Researcher: What is the target, and which designs are we comparing?
Target, a flavodoxin domain-containing protein from Micrococcales, possibly one domain of a longer chain: MALPDADRAQGASAADGGGQPVTVLFGTESGGAELVADDLRTYLAGRADVEVRDLAETEPDQLDPARLHLIVCSTYGDGEAPTAARPFLASISRARPDLSELRYAVFGMGDQSYARTYSRGSELVDEALAACGARRIGEYGRHDAGGPMDAVESAHDWVDGVLAETEALLAGPRAQA
Starting binder, a 63-residue minibinder: SRMAELLKKQAEKLKEALRAGELEMLPDYEQMKKLMKGYEDDPEIRKLKEEFEKEVEEILKRQ

The predicted pose of the binder on its target:
């Protein structure tokens, strides 16, 4: 009757912290990308150690290469980056940091209810990070249908693929190939 | 909670669209209900969901 208790205790203790360290950076005009980012924190609970930050409050030297960075960024209006992403884009363009150790993924949100230009804001962030040497993991996530609520489900599918690819890169003997 | 604030903002936008007769937004209504149900441990979101469902029913009756 007492056989399983010791294994349970060790397994729970070893899993503390939720695994993969992840930072979600959101860029939003109307709050939709922030909603998706905050939902991802809950969705990944127990699978990843997640923090969520606004791109508008993020400096390039805060991009920690020990963490996978998930960019959740929306576009609205005339095809420019969301207002919240503009300071970050200016800072990274000016600083031109060496991000060759940084891994990131991008989920671009076009909202047909609010925007005339699909996902251009997320493309600008992707291009800026790549120009500094950062490596994009997984498929470029795109949501171009419905409102922000459909984006949540799409983001879950996207992030599952990103985490699976990240784990494959870190676990196997081919991580250096 | 922050999620409750974010959901409330998006629910107001959806209600506005439905009031304007944009019935192509009904799948978004169903998705928002599903999302709110996933957060029903939060009493603020549970209350928001009840109010939201009543308000949308009233909007749709007038269509």

Modeller: Flavodoxin-like domains typically hold a flavin cofactor. The site here combines two target helices, one with E34, L35, D38, D39 and T42, the other with P148, M149, D150, V152 and H156, plus loop residues S30, G31, Q112 and G147. It is acidic, with greasy patches at L35 and around M149. The binder's helix 1 covers S30 to D39, and its helix 2 mostly covers the M149 side. A computer model predicts each interface and scores it, so structures and outcomes alike are calculated, not measured, and real binding is unknown.

Researcher: Trial 1 is D28->E in binder helix 2. D28 hydrogen-bonds to the backbone of target G147 but sits near D150, another negative charge. What does one extra carbon do?

Modeller: The change is predicted to be advantageous, so E28 enters the current lead. E28 lies against target G147 and M149, and the close approach to D150 is no longer seen. Easing that repulsion may help, though the hydrogen bond also goes.

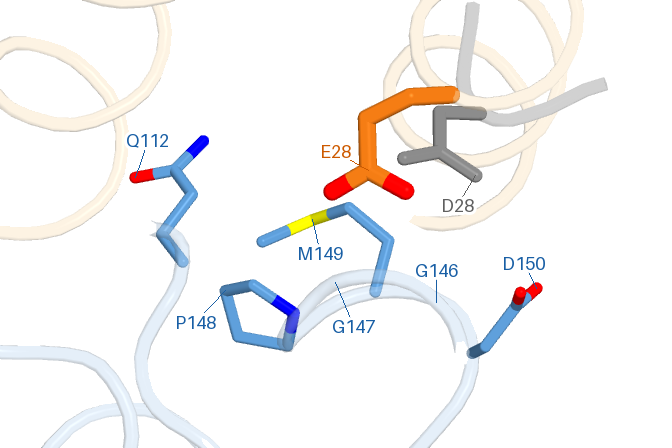
Close-up of D28->E, with the old side chain gray, the new one orange and target residues including G147, M149 and D150 blue. In every panel, a dashed line is a polar contact in that particular model; only those that persist from model to model count as bonds in the text.

Researcher: Trial 2 is M32->F, also in helix 2. M32 touches target M149. Does an aromatic ring suit that spot?

Modeller: It is predicted to be severely damaging, and the current lead stays. The model finds no reliable placement for the variant, so there are no new contacts to read. Perhaps the bulky, rigid ring fits less well than flexible methionine.

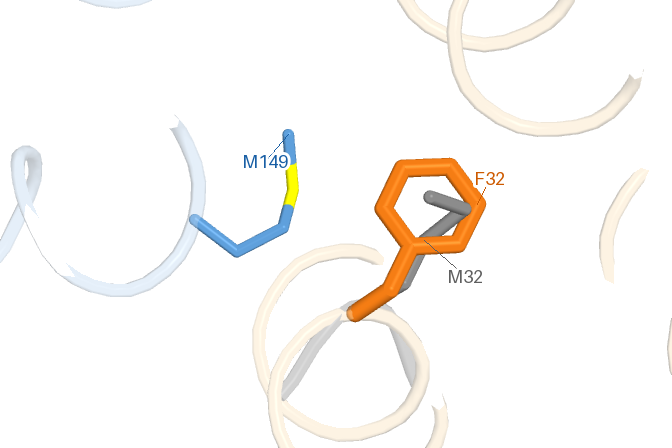
Close-up of M32->F, the variant laid onto the earlier design's pose, near target M149.

Researcher: Trial 3 is Q31->W. Q31 in helix 2 also rests on target M149. What if it becomes a large aromatic?

Modeller: It ranks about level with the current lead, which is kept. The binder shifts, and W31 reaches target G32, L35, D150, A151 and V152. Binder K34 gains a salt bridge with D150, while E28 loses G147 and M149. The gains and losses may roughly cancel.

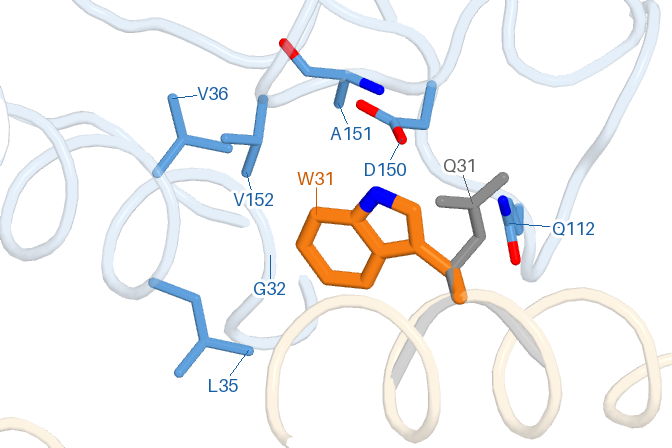
Close-up of Q31->W, the old binder laid onto the new pose, with target L35, D150, A151 and V152 among the residues drawn.

Researcher: Trial 4 is S1->F, at the loose start of the binder. S1 has no lasting contact with the target. Can phenylalanine find one?

Modeller: Predicted affinity is lower, and the change is dropped. F1 finds no lasting partner either. Elsewhere, Q10, K13 and Q31 even gain contacts, so the contacts don't explain the drop.

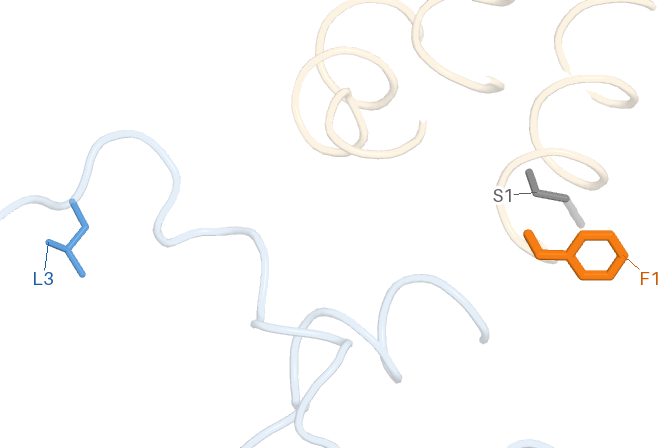
Close-up of S1->F, with target L3 drawn.

Researcher: Trial 5 returns to position 28 with E28->L. In the current lead, E28 lies against target G147 and M149. Would a greasy side chain do better there?

Modeller: No, it is predicted to destabilize the complex, and E28 stays. The pose moves and L28 touches nothing consistently. Binder Q10 and Q31 both lose M149, and Q10 also loses its hydrogen bond to the backbone of S30. Leucine has no charge or polar group to offer, which may matter beside this loop.

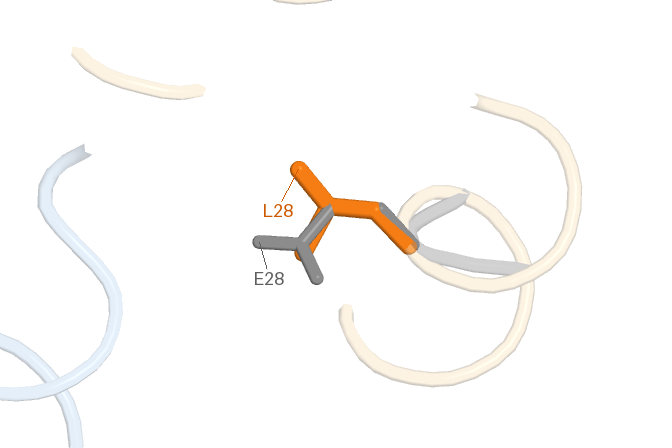
Close-up of E28->L, the old binder laid onto the new pose, with no target residue near enough to be drawn.

Researcher: Trial 6 is L6->M in helix 1. L6 sits against target E34 and L35. Methionine is also greasy, but more flexible. Does it substitute?

Modeller: It ranks lower than the current lead and is not kept. M6 still meets E34 and L35 and adds D38, so lost contact isn't the reason. Methionine's extra flexibility may cost something, but that is only a guess.

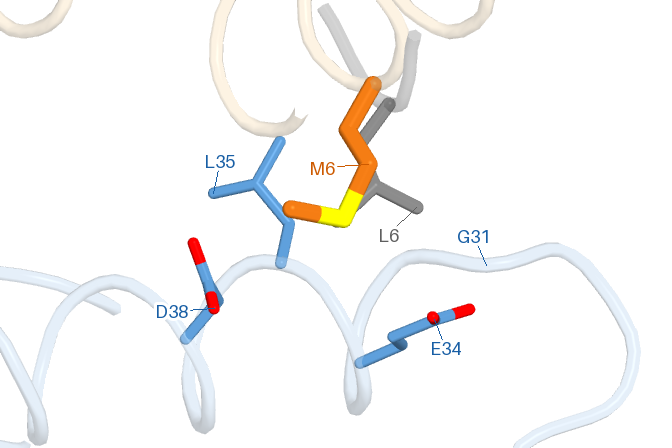
Close-up of L6->M, with target G31, E34, L35 and D38 drawn.

Researcher: Trial 7 is R2->K, near the start of helix 1. R2 forms a salt bridge with target E34. Is one positive charge as good as the other?

Modeller: The lysine version ranks higher and becomes the current lead. K2 keeps the salt bridge with E34, as its like charge would suggest. Q10, K13 and Q31 also gain contacts with target L35, S30 and D150, but why lysine beats arginine is not clear from this.

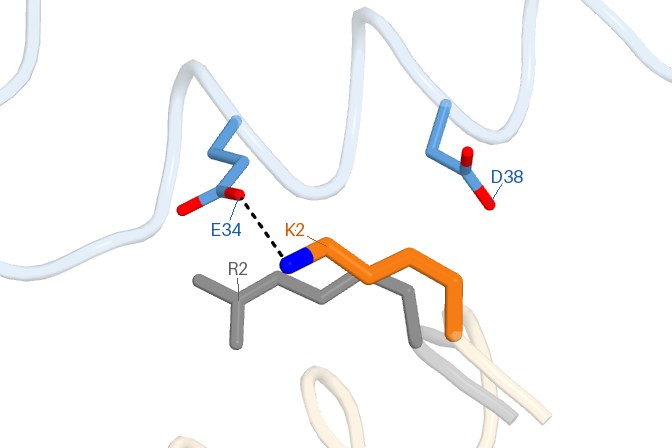
Close-up of R2->K, with target E34 and D38 drawn.

Researcher: Trial 8 is L6->I. On the current lead, L6 meets target E34, L35 and D38. Isoleucine is the same size, but branched differently. Does that matter?

Modeller: Predicted affinity is lower, so leucine stays. I6 touches the same three residues. Binder L35 gains target L35 and M149, while Q10 loses target L35. Shape may matter more here than greasiness, since isoleucine keeps the latter.

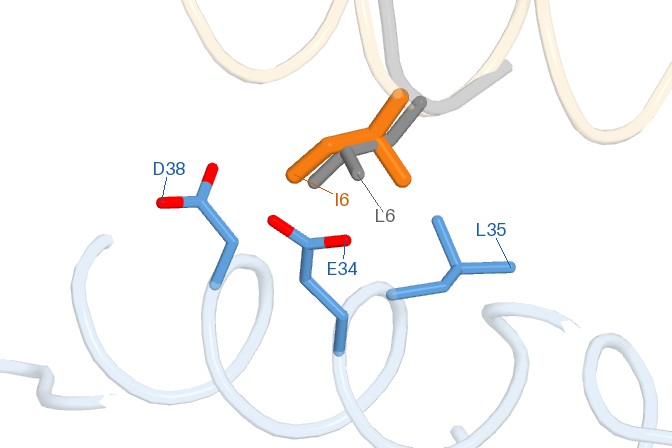
Close-up of L6->I on the lead carrying K2, with target E34, L35 and D38 drawn.

Researcher: Trial 9 is Q10->Y, mid-helix 1. Q10 hydrogen-bonds to the backbone of target S30 and rests on L35 and M149. Could tyrosine cover more of the surface?

Modeller: It is predicted to be strongly damaging, and the current lead is unchanged. Y10 does cover S30, G31, E34 and L35, and hydrogen-bonds to E34. But the pose shifts, and the salt bridge from K2 to E34 disappears. Tyrosine's bulk may disturb its neighbours more than its own contacts repay.

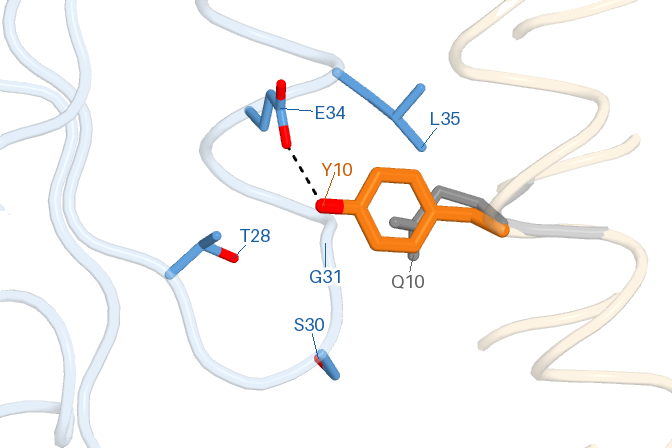
Close-up of Q10->Y, the old binder laid onto the new pose, with target S30, G31, E34 and L35 among the residues drawn.

Researcher: Trial 10 is G38->Y, late in helix 2. G38 has no side chain and no lasting target contact. What happens when a large one appears?

Modeller: The change is predicted to stabilize the complex, and Y38 joins the current lead. Y38 lies against target M149, K2 reaches D38, and K13 hydrogen-bonds to the backbone of S30. Some contacts go, including K34's salt bridge with E153. An aromatic ring against a greasy methionine is a plausible source of the gain.

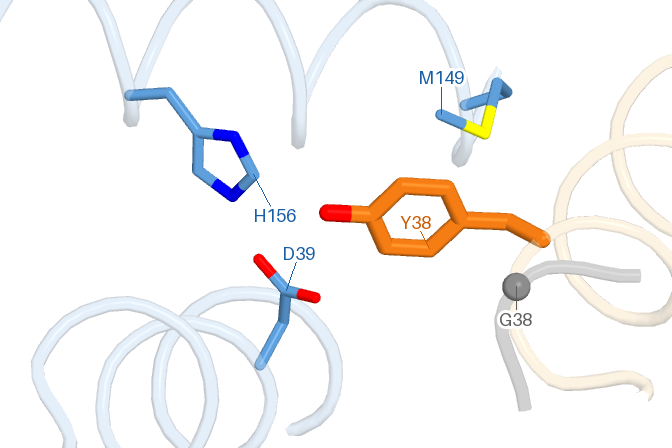
Close-up of G38->Y, with target D39, M149 and H156 drawn.

Researcher: Trial 11 repeats L6->I, now with Y38 present. L6 again touches target E34, L35 and D38. Does the new background alter the answer?

Modeller: It is predicted to be far more damaging than a modest loss: the variant ranks well below the current lead, which stands. This time the model can't place the binder with confidence, so its contacts say little. The leucine shape again seems to be preferred.

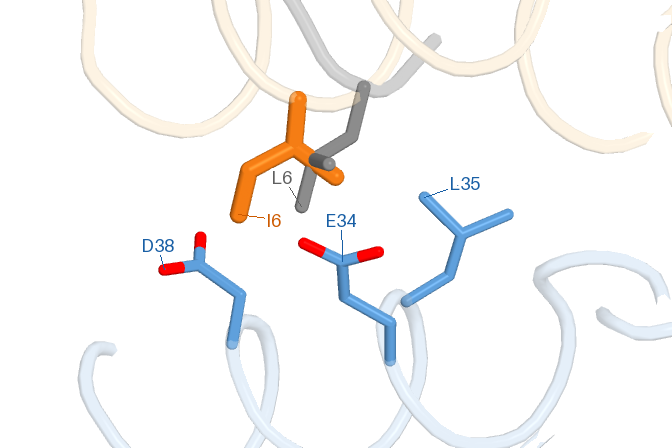
Close-up of L6->I on the lead carrying Y38, with target E34, L35 and D38 drawn.

Researcher: Trial 12 is M3->D in helix 1. M3 rests on target L35, D38 and D39. What does a negative charge do there?

Modeller: Predicted affinity is much lower, and M3 remains. No dependable pose emerges. Aspartate would put a negative charge near D38 and D39, so repulsion is a likely cause, along with the loss of a greasy side chain.

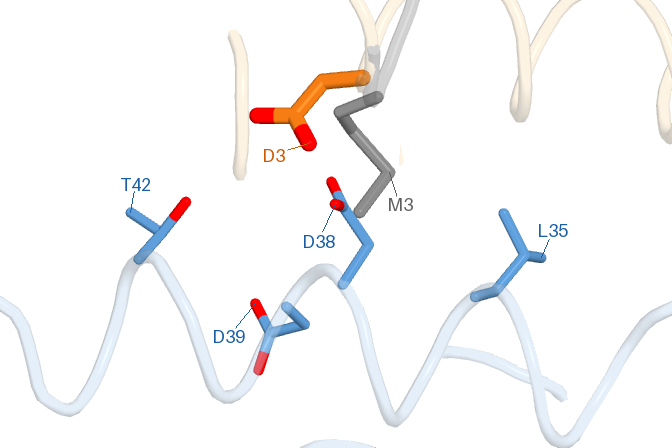
Close-up of M3->D, the variant laid onto the earlier design's pose, with target L35, D38, D39 and T42 drawn.

Researcher: Trial 13 is L7->F, also in helix 1. L7 touches target L35. Is a larger greasy group welcome?

Modeller: Far from it: the variant ranks much lower, and L7 is retained. The predicted placement is again unreliable. Phenylalanine is just as greasy, so its size is the likelier problem.

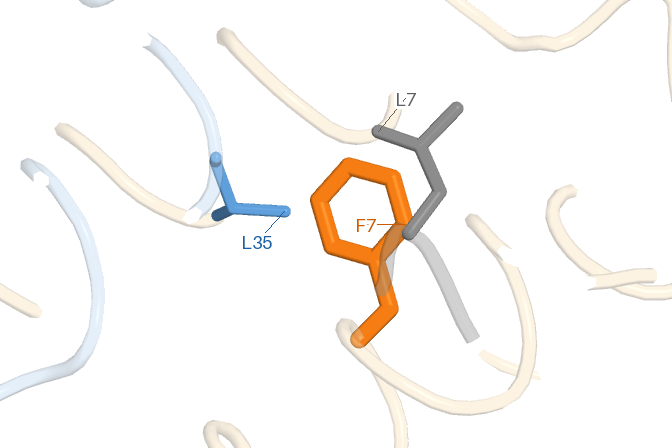
Close-up of L7->F, with target L35 drawn.

Researcher: Trial 14 is Y38->H, testing the tyrosine that lies against target M149. Is another ring enough?

Modeller: Histidine is predicted to destabilize the complex strongly, and Y38 stays. H38 touches V152 instead of M149. Its ring is smaller and more polar, which may suit this greasy patch less well.

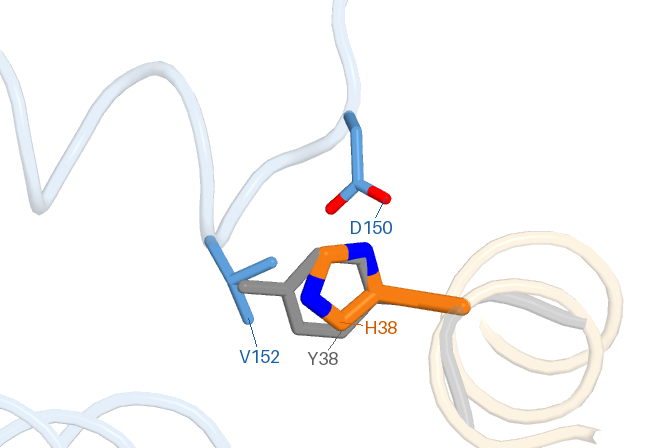
Close-up of Y38->H, the old binder laid onto the new pose, with target D150 and V152 drawn.

Researcher: Trial 15 is Q10->S. Q10 now hydrogen-bonds to the backbone of target S30 and rests on G31 and L35. Is a short polar residue sufficient?

Modeller: It is predicted to be highly damaging, and glutamine is kept. S10 retains the hydrogen bond to S30 but not G31 or L35, and the pose shifts. Serine is probably too short to fill the space.

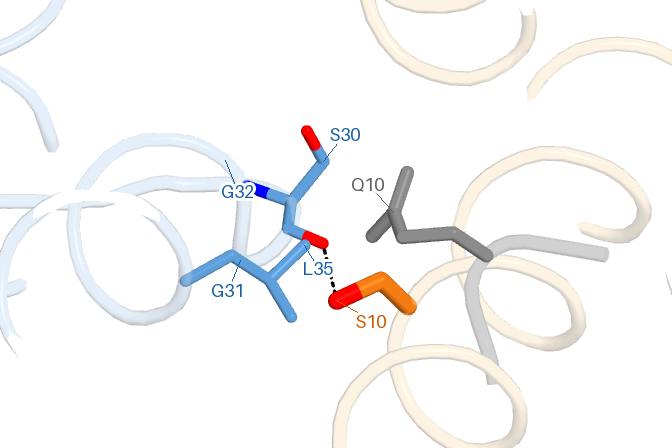
Close-up of Q10->S, with target S30, G31, G32 and L35 drawn.

Researcher: Trial 16 is M3->Y. M3 still rests on target L35, D38 and D39. Tyrosine adds bulk without a charge. How does it fare?

Modeller: It ranks far below the current lead, so M3 stays. The model reaches no trustworthy pose. With charge ruled out, tyrosine's rigid bulk is a reasonable suspect.

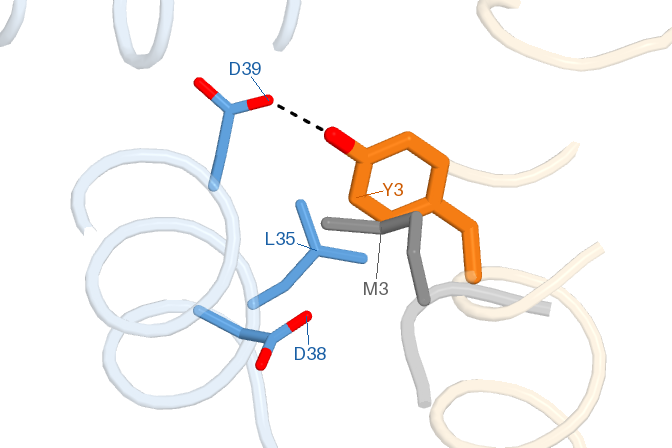
Close-up of M3->Y, with target L35, D38 and D39 drawn.

Researcher: Which design is best overall?

Modeller: The lead from trial 10, which carries D28->E, R2->K and G38->Y. It ranks far above the start, and its predicted interface is confident.
Best design: SKMAELLKKQAEKLKEALRAGELEMLPEYEQMKKLMKYYEDDPEIRKLKEEFEKEVEEILKRQ

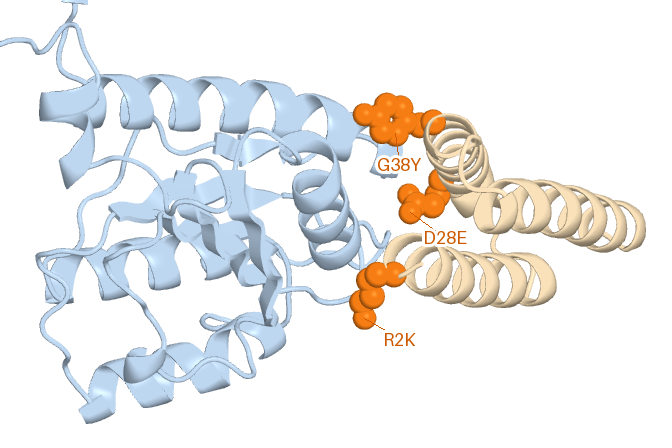
The whole final complex, target pale blue and binder pale orange, with the changed side chains as orange spheres.

Researcher: So what does this target want from a binder?

Modeller: The predictions favor a positive charge at position 2, facing E34 and D38, with lysine ahead of arginine. In helix 1, they favor methionine at 3 and leucine at 6 and 7 around target L35; an acid at 3, or a bulky ring at 3 or 7, is best avoided. Position 10 wants glutamine, long enough to touch L35 and polar enough to hydrogen-bond to S30. In helix 2, glutamate is preferred at 28 over aspartate or leucine, methionine at 32 over phenylalanine, and tyrosine at 38, against M149, over glycine or histidine. Position 31 is more forgiving, since glutamine and tryptophan rank alike. Aromatic residues therefore pay only in the right place, and more contacts alone don't guarantee a better prediction.